Client: The residue that catches my eye is a lysine in a helix near the target's C-terminus, ringed by binder loops. The target is a putative restriction endonuclease domain-containing protein from Cyanophyceae.

Its sequence is: MSIHLDDSPCLVLTSDIKVRLEEANCYYYPDIAVVCDEREINNTDDFILYPVLIIEVLSKSTESFDRGDKFSDYQTCPTLKEYILIHQNQRKIECHRREDSGVWQEQIYEAGDTVEFTSVGFQGSIASIYRKVPSLV

My starting nanobody, numbered sequentially along the chain, is: QVQLVQSGGGLVQAGGSLRLSCAASVRSVLLLRAGWYRQAPGKQRELVADITLKGRTNYADSGKGRFTISRDNAKNTVYLQMNRLKPEDTAVYYCHADLLFSTEDEAWGQGTQVTVSS

Backbone model:
Amino acid sequence: MSIHLDDSPCLVLTSDIKVRLEEANCYYYPDIAVVCDEREINNTDDFILYPVLIIEVLSKSTESFDRGDKFSDYQTCPTLKEYILIHQNQRKIECHRREDSGVWQEQIYEAGDTVEFTSVGFQGSIASIYRKVPSLV
Amino acid sequence: QVQLVQSGGGLVQAGGSLRLSCAASVRSVLLLRAGWYRQAPGKQRELVADITLKGRTNYADSGKGRFTISRDNAKNTVYLQMNRLKPEDTAVYYCHADLLFSTEDEAWGQGTQVTVSS
């Protein structure tokens, strides 16, 4: 089974688009956001409300904030299913996934692993994702 | 299959300007590092400029100071502004991008002729 978004109705958005977190009363510019909600697909605003997936590429200056207060604020977003942290200096991806109960669970992926972003049905090897990290930054 | 759709190009007199654009055919696939290569007859394809997702730019010496690469992430589109064009800029210009969330790791555009007359 091919796990990719080529034919997906979802929209992938990047760092120039901000996410409005209404309950936390804040905005964040994620490195990558995925929206699959019909309300977002035709949205022309410069912000989104209904992400399903957020990906942050960690830097030394942002790491504690991305794991701490930023993640806490994103947890208030009712549509968000996954919050992903990609390390730059080691082959490590932290995946935070919201269960149907509302509880967040962590899964760590390391070298040799196959990474899954279950919210959007994406699957890829750590090696393939890390080949692309230099193209992000 | 993801395609990079190019626009712009054409014939221009030396000293003139052209703007090239490049966008993915679908909105569910993300352009990461993206940019432009060019190939003149009898020569190897060479990098002109590229830009990362977060906006870090890289320019080949031949166009540095005259060419500006930019991106509009809301439109998932990359632009090359070419000013003060010279006859030696004549080539076919190809968009290239690394892709995320695609079956393919990268894609190329169809090519756009730029011709600079003296």

Consultant: That lysine is the target's K132, which starts out in a salt bridge with the binder's D105. The site also takes in a greasy patch around V12 and both ends of the target chain. Every structure and binding effect here is computed, not measured. Each variant is compared with the template, the best design so far.

Client: What does R27->I + S28->A + L100->D do?

Consultant: The predicted effect is strongly negative, with no reliable pose. In CDR1, R27 lies against the target's L11 and S28 hydrogen-bonds to the backbone of its L5. Alanine lacks that hydroxyl, and aspartate brings charge where CDR3's L100 grazes the target's I32. Any of these could contribute.

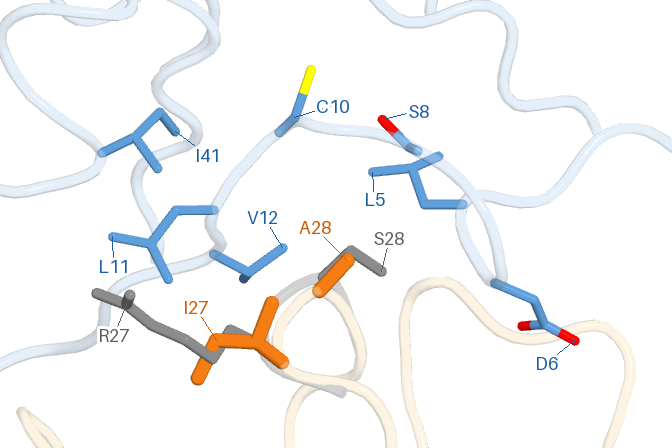
S28->A and R27->I are overlaid on the template's pose near the target's L5, L11 and V12, with old side chains gray, new ones orange and target residues blue. Dashes in these pictures mark polar contacts in a single prediction; the discussion ignores those that don't recur across predictions.

Client: And L32->M + F101->L?

Consultant: This variant is superior by the score and becomes the template. In CDR1, M32 keeps leucine's contacts with the target's K132, S135 and L136. L101 still fits among the target's L5, V12, F117 and F122, but loses V34 and a backbone bond to L5. The binder's D105 gains a hydrogen bond to S128. These mixed changes don't clearly explain the gain.

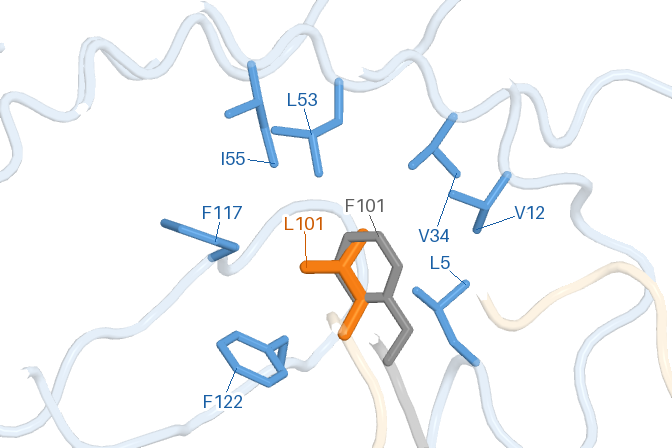
F101->L is shown with the target's L5, V12, V34, F117 and F122.

Client: What about R33->A + R56->W + T103->Y?

Consultant: By the model, it is far less likely to bind, and its placement is uncertain. In the template, CDR2's R56 hydrogen-bonds to the target backbone at P134 and V137, while T103 bonds to the target's D6. Bulky rings may suit neither job. R33 binds S135 through its backbone, which alanine could also do.

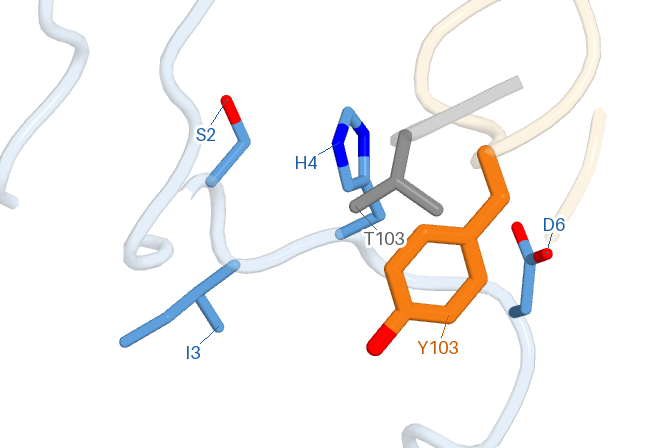
T103->Y appears beside the target's H4 and D6.

Client: How does M32->T + R33->S + L53->Q fare?

Consultant: The predicted effect is positive, so all three swaps carry forward. T32 keeps the target's K132 and L136, and S33 keeps the backbone bond to S135. In CDR2, Q53 still touches T14, picks up L136 and adds a second backbone bond to S135. Smaller side chains may let the loops settle closer, though no swap is isolated.

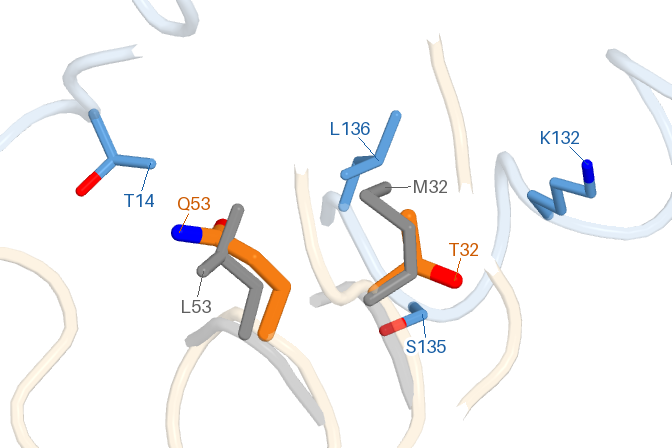
L53->Q and M32->T are drawn with the target's T14, K132, S135 and L136.

Client: Suppose I make Q53->V + K54->I?

Consultant: That is far inferior by the score, with no dependable pose. The binder's K54 forms a salt bridge with the target's D31 and a hydrogen bond with S15. Isoleucine's side chain can make neither, which plausibly explains the drop.

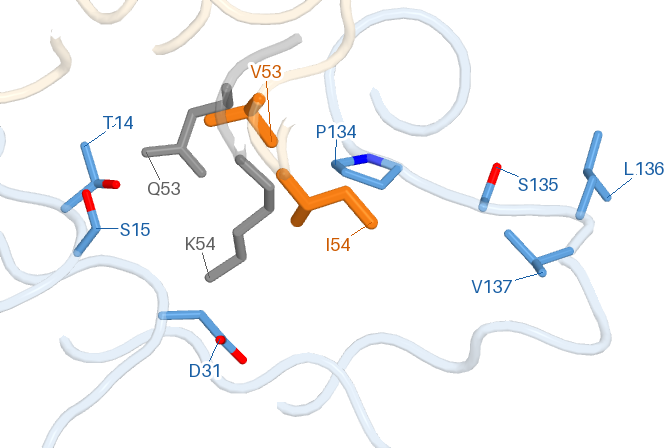
K54->I and Q53->V are shown near the target's S15, D31 and S135.

Client: What happens with T52->N + D105->A?

Consultant: The predicted effect is heavily negative, and the model cannot place the binder confidently. The template's D105 pairs with the target's R131 and K132 and hydrogen-bonds to S128, so alanine removes a well-matched charge. Asparagine may also disturb the contact T52 makes with the target's S135.

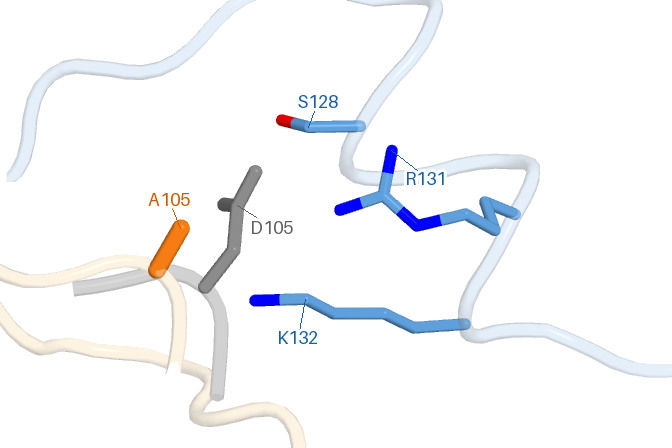
D105->A is pictured with the target's S128, R131 and K132.

Client: And R27->S + R56->D?

Consultant: It is much less likely to bind, by the model. S27 keeps the backbone bond to the target's V12 and gains one to C10, but gives up L11. D56 makes no lasting contact, probably because a carboxylate cannot donate hydrogen bonds to backbone carbonyls as arginine does.

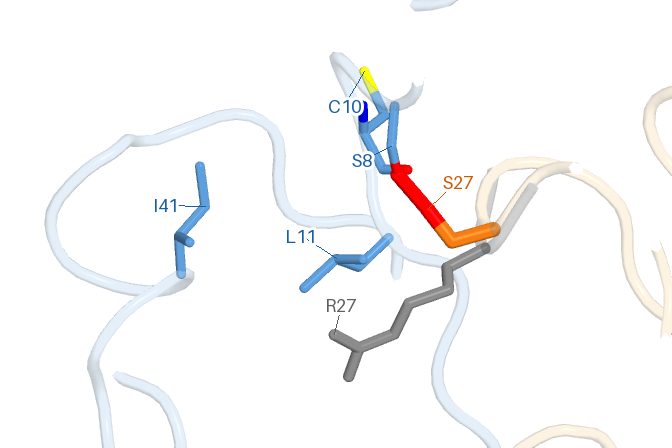
R27->S is shown near the target's C10 and L11.

Client: What of Q53->V + L101->F + T103->S?

Consultant: By the score it is superior, making it the new template. The restored F101 regains the target's V34 and the backbone bond to L5, and reaches I32, suggesting the ring fills this patch more fully. S103 bonds to D6 through backbone and side chain, and touches H4. V53 keeps both backbone bonds to S135. Credit cannot be divided, but valine being acceptable here points to K54->I as the earlier problem.

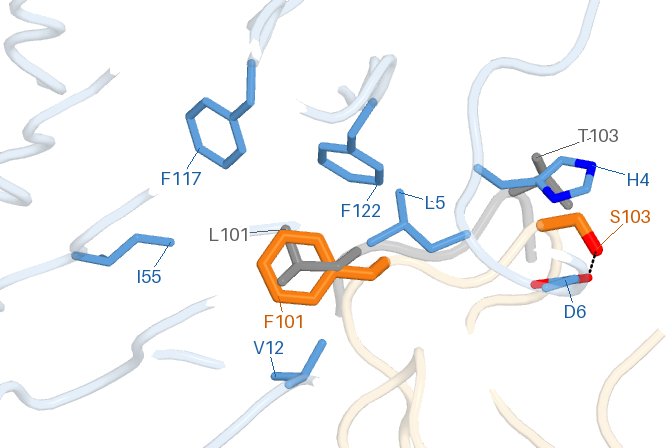
L101->F and T103->S appear with the target's H4, L5, D6, V12, F117 and F122.

Client: How about T32->E + V53->G + S102->E?

Consultant: The model makes binding far less likely and gives no trustworthy pose. Glycine drops the side chain that meets the target's T14 and L136. S102 hydrogen-bonds to the target's D6, which may repel glutamate. E32 could conceivably pair with K132, but nothing shows that it does.

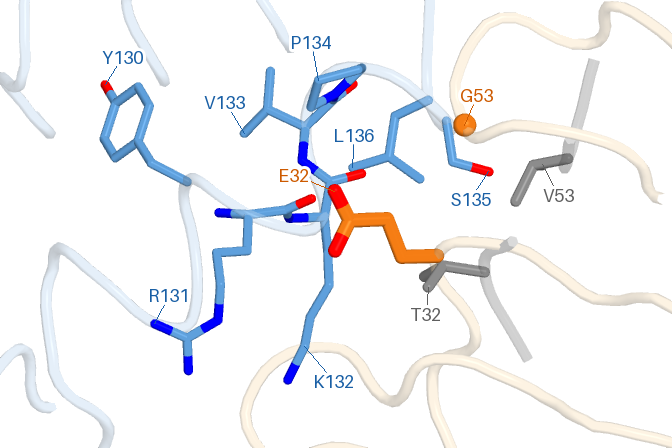
V53->G and T32->E are overlaid on the template's pose near the target's K132, S135 and L136.

Client: And R27->L + V53->D + L99->Y?

Consultant: Its predicted effect is sharply negative, and the pose is unresolved. Aspartate would put a charge against the target's L136, where the accepted residues are all neutral. The binder's L99 holds K132 through its backbone, so the contacts say little about tyrosine, and the share due to R27->L is unknown.

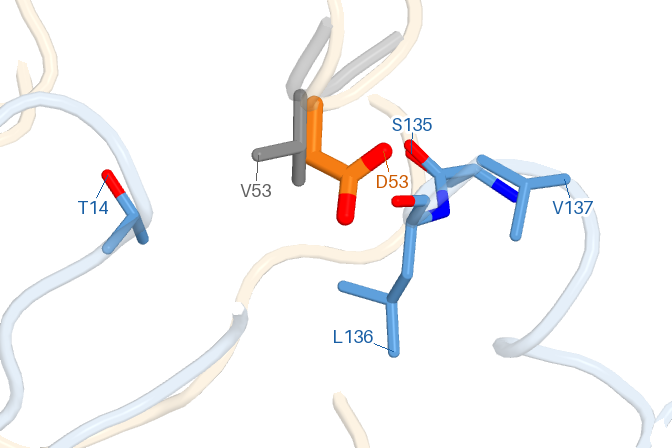
V53->D is overlaid on the template's pose beside the target's T14, S135 and L136.

Client: What does S28->V + S33->R + L100->P give?

Consultant: A variant far inferior by the score, without a settled pose. Valine loses the hydroxyl that bonds to the target's L5 backbone, and proline may distort CDR3 where L100 meets K132. Arginine is the original residue at 33, so it seems less suspect.

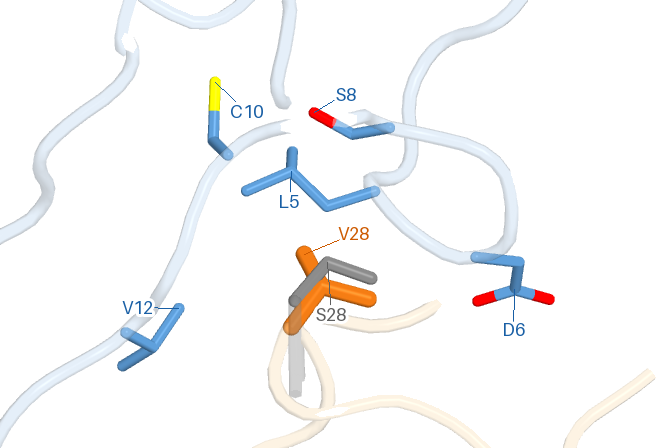
S28->V is overlaid on the template's pose near the target's L5 and S8.

Client: What about R27->L + S28->P + S102->Y?

Consultant: Binding is much less likely, by the model, which finds no convincing arrangement. Proline removes S28's hydroxyl and may bend CDR1 beside R27's backbone bond to the target's V12. Tyrosine may be too long to reproduce S102's bond to D6.

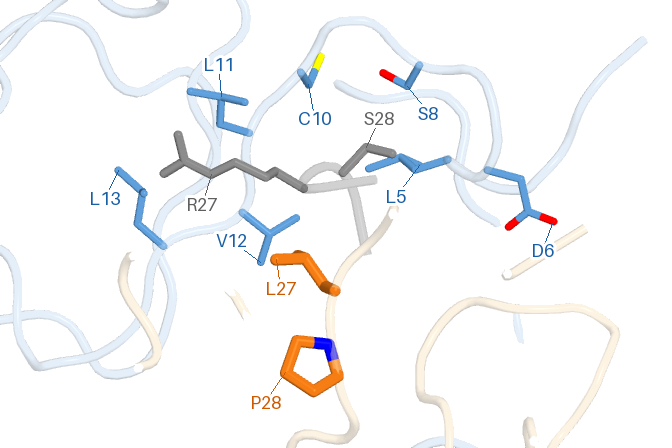
S28->P and R27->L are overlaid on the template's pose by the target's L5, L11 and V12.

Client: And T32->S + L99->Y + F101->Y?

Consultant: The predicted effect is very negative, leaving the pose in doubt. Y101 would push a hydroxyl into the target's hydrophobic patch, perhaps without a partner. However, L99->Y appears in another poor variant, and serine trims the side chain touching the target's K132, so the cause is unclear.

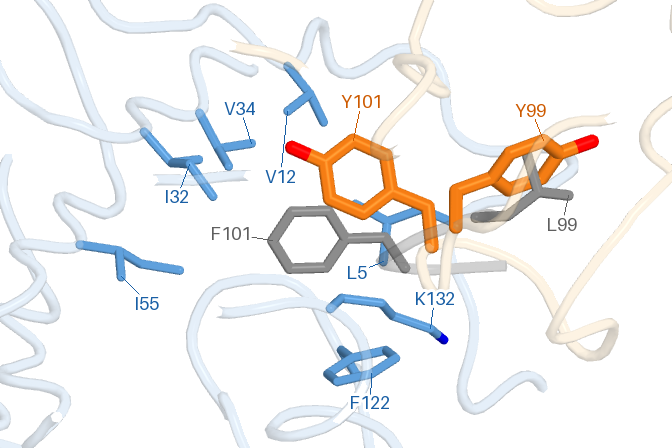
F101->Y and L99->Y are overlaid on the template's pose near the target's V12, F122 and K132.

Client: How does V53->L + F101->S compare?

Consultant: It is inferior by the score, by a wide margin, with no firm placement. Leucine at 53 is accommodated in the starting design, so suspicion falls on S101, which is small and polar and would leave the greasy patch unfilled.

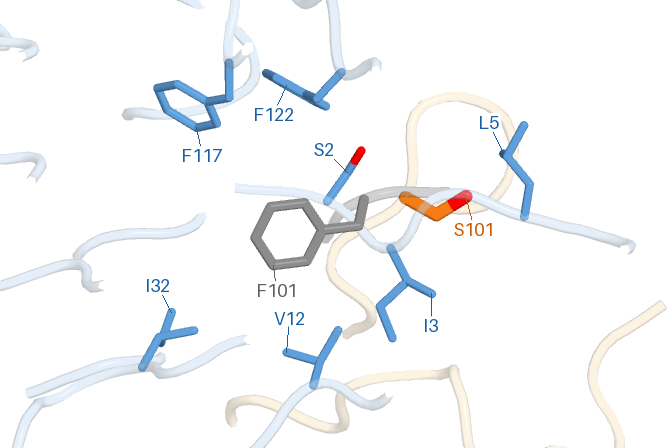
F101->S is shown with the target's L5, V12, I32, F117 and F122.

Client: What about T32->L + R56->I?

Consultant: The model rates it far less likely to bind. L32 keeps the target's K132 and adds S135, but I56 loses the bonds to P134 and V137, and the binder's S33 and T52 let go of S135. Since leucine is the original residue at 32, losing arginine is the likelier cause.

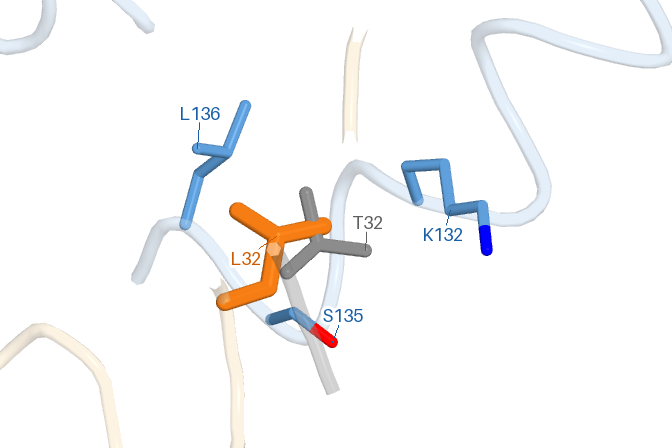
T32->L is drawn beside the target's K132, S135 and L136.

Client: And L30->V + T32->P + S102->H?

Consultant: The predicted effect is strongly negative, which the local contacts don't explain. V30 adds the target's V12 to T14 and I32, P32 adds L136, and H102 still bonds to D6. Elsewhere, the binder's V2, S28 and V29 lose contact with the target's N-terminal stretch, hinting at a shifted fit.

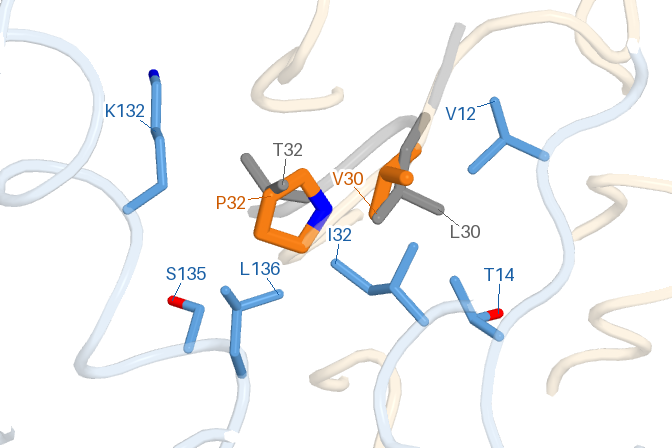
L30->V and T32->P appear with the target's V12, T14, I32, K132 and L136.

Client: Which design comes out best?

Consultant: The template carrying L32->T + R33->S + L53->V + T103->S relative to the start. It is far superior to the start by the score, and its predicted interface is confident.

Its sequence is: QVQLVQSGGGLVQAGGSLRLSCAASVRSVLLTSAGWYRQAPGKQRELVADITVKGRTNYADSGKGRFTISRDNAKNTVYLQMNRLKPEDTAVYYCHADLLFSSEDEAWGQGTQVTVSS

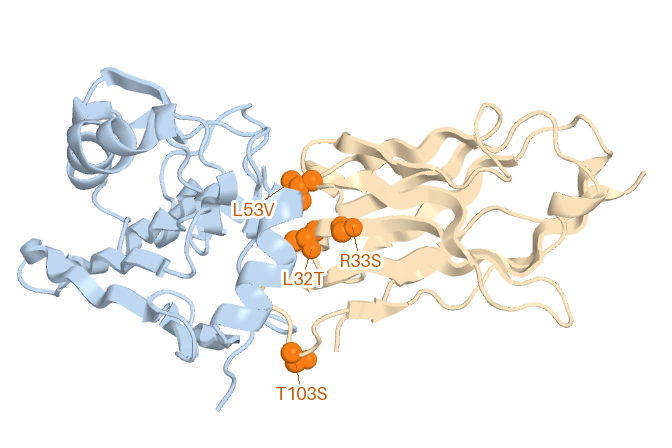
The final complex shows the target in pale blue and the binder in pale orange, with side chains that differ from the start as orange spheres.

Client: So what does this target want?

Consultant: The predictions favor a hydrophobic residue at binder position 101, phenylalanine or leucine, against the target's L5, V12, F117 and F122. They favor K54 opposite D31, D105 opposite R131 and K132, and R56 donating to the backbone at the target's C-terminus. Small hydroxyl residues suit binder positions 28, 102 and 103, along the target's L5 and D6. Position 53 takes varied neutral side chains while its backbone holds S135, and R27 is worth keeping beside L11.

With the caveat that swaps always come in groups, the predictions argue against removing those charges, putting a polar group at 101, using glycine or aspartate at 53, and introducing prolines into the contacting loops.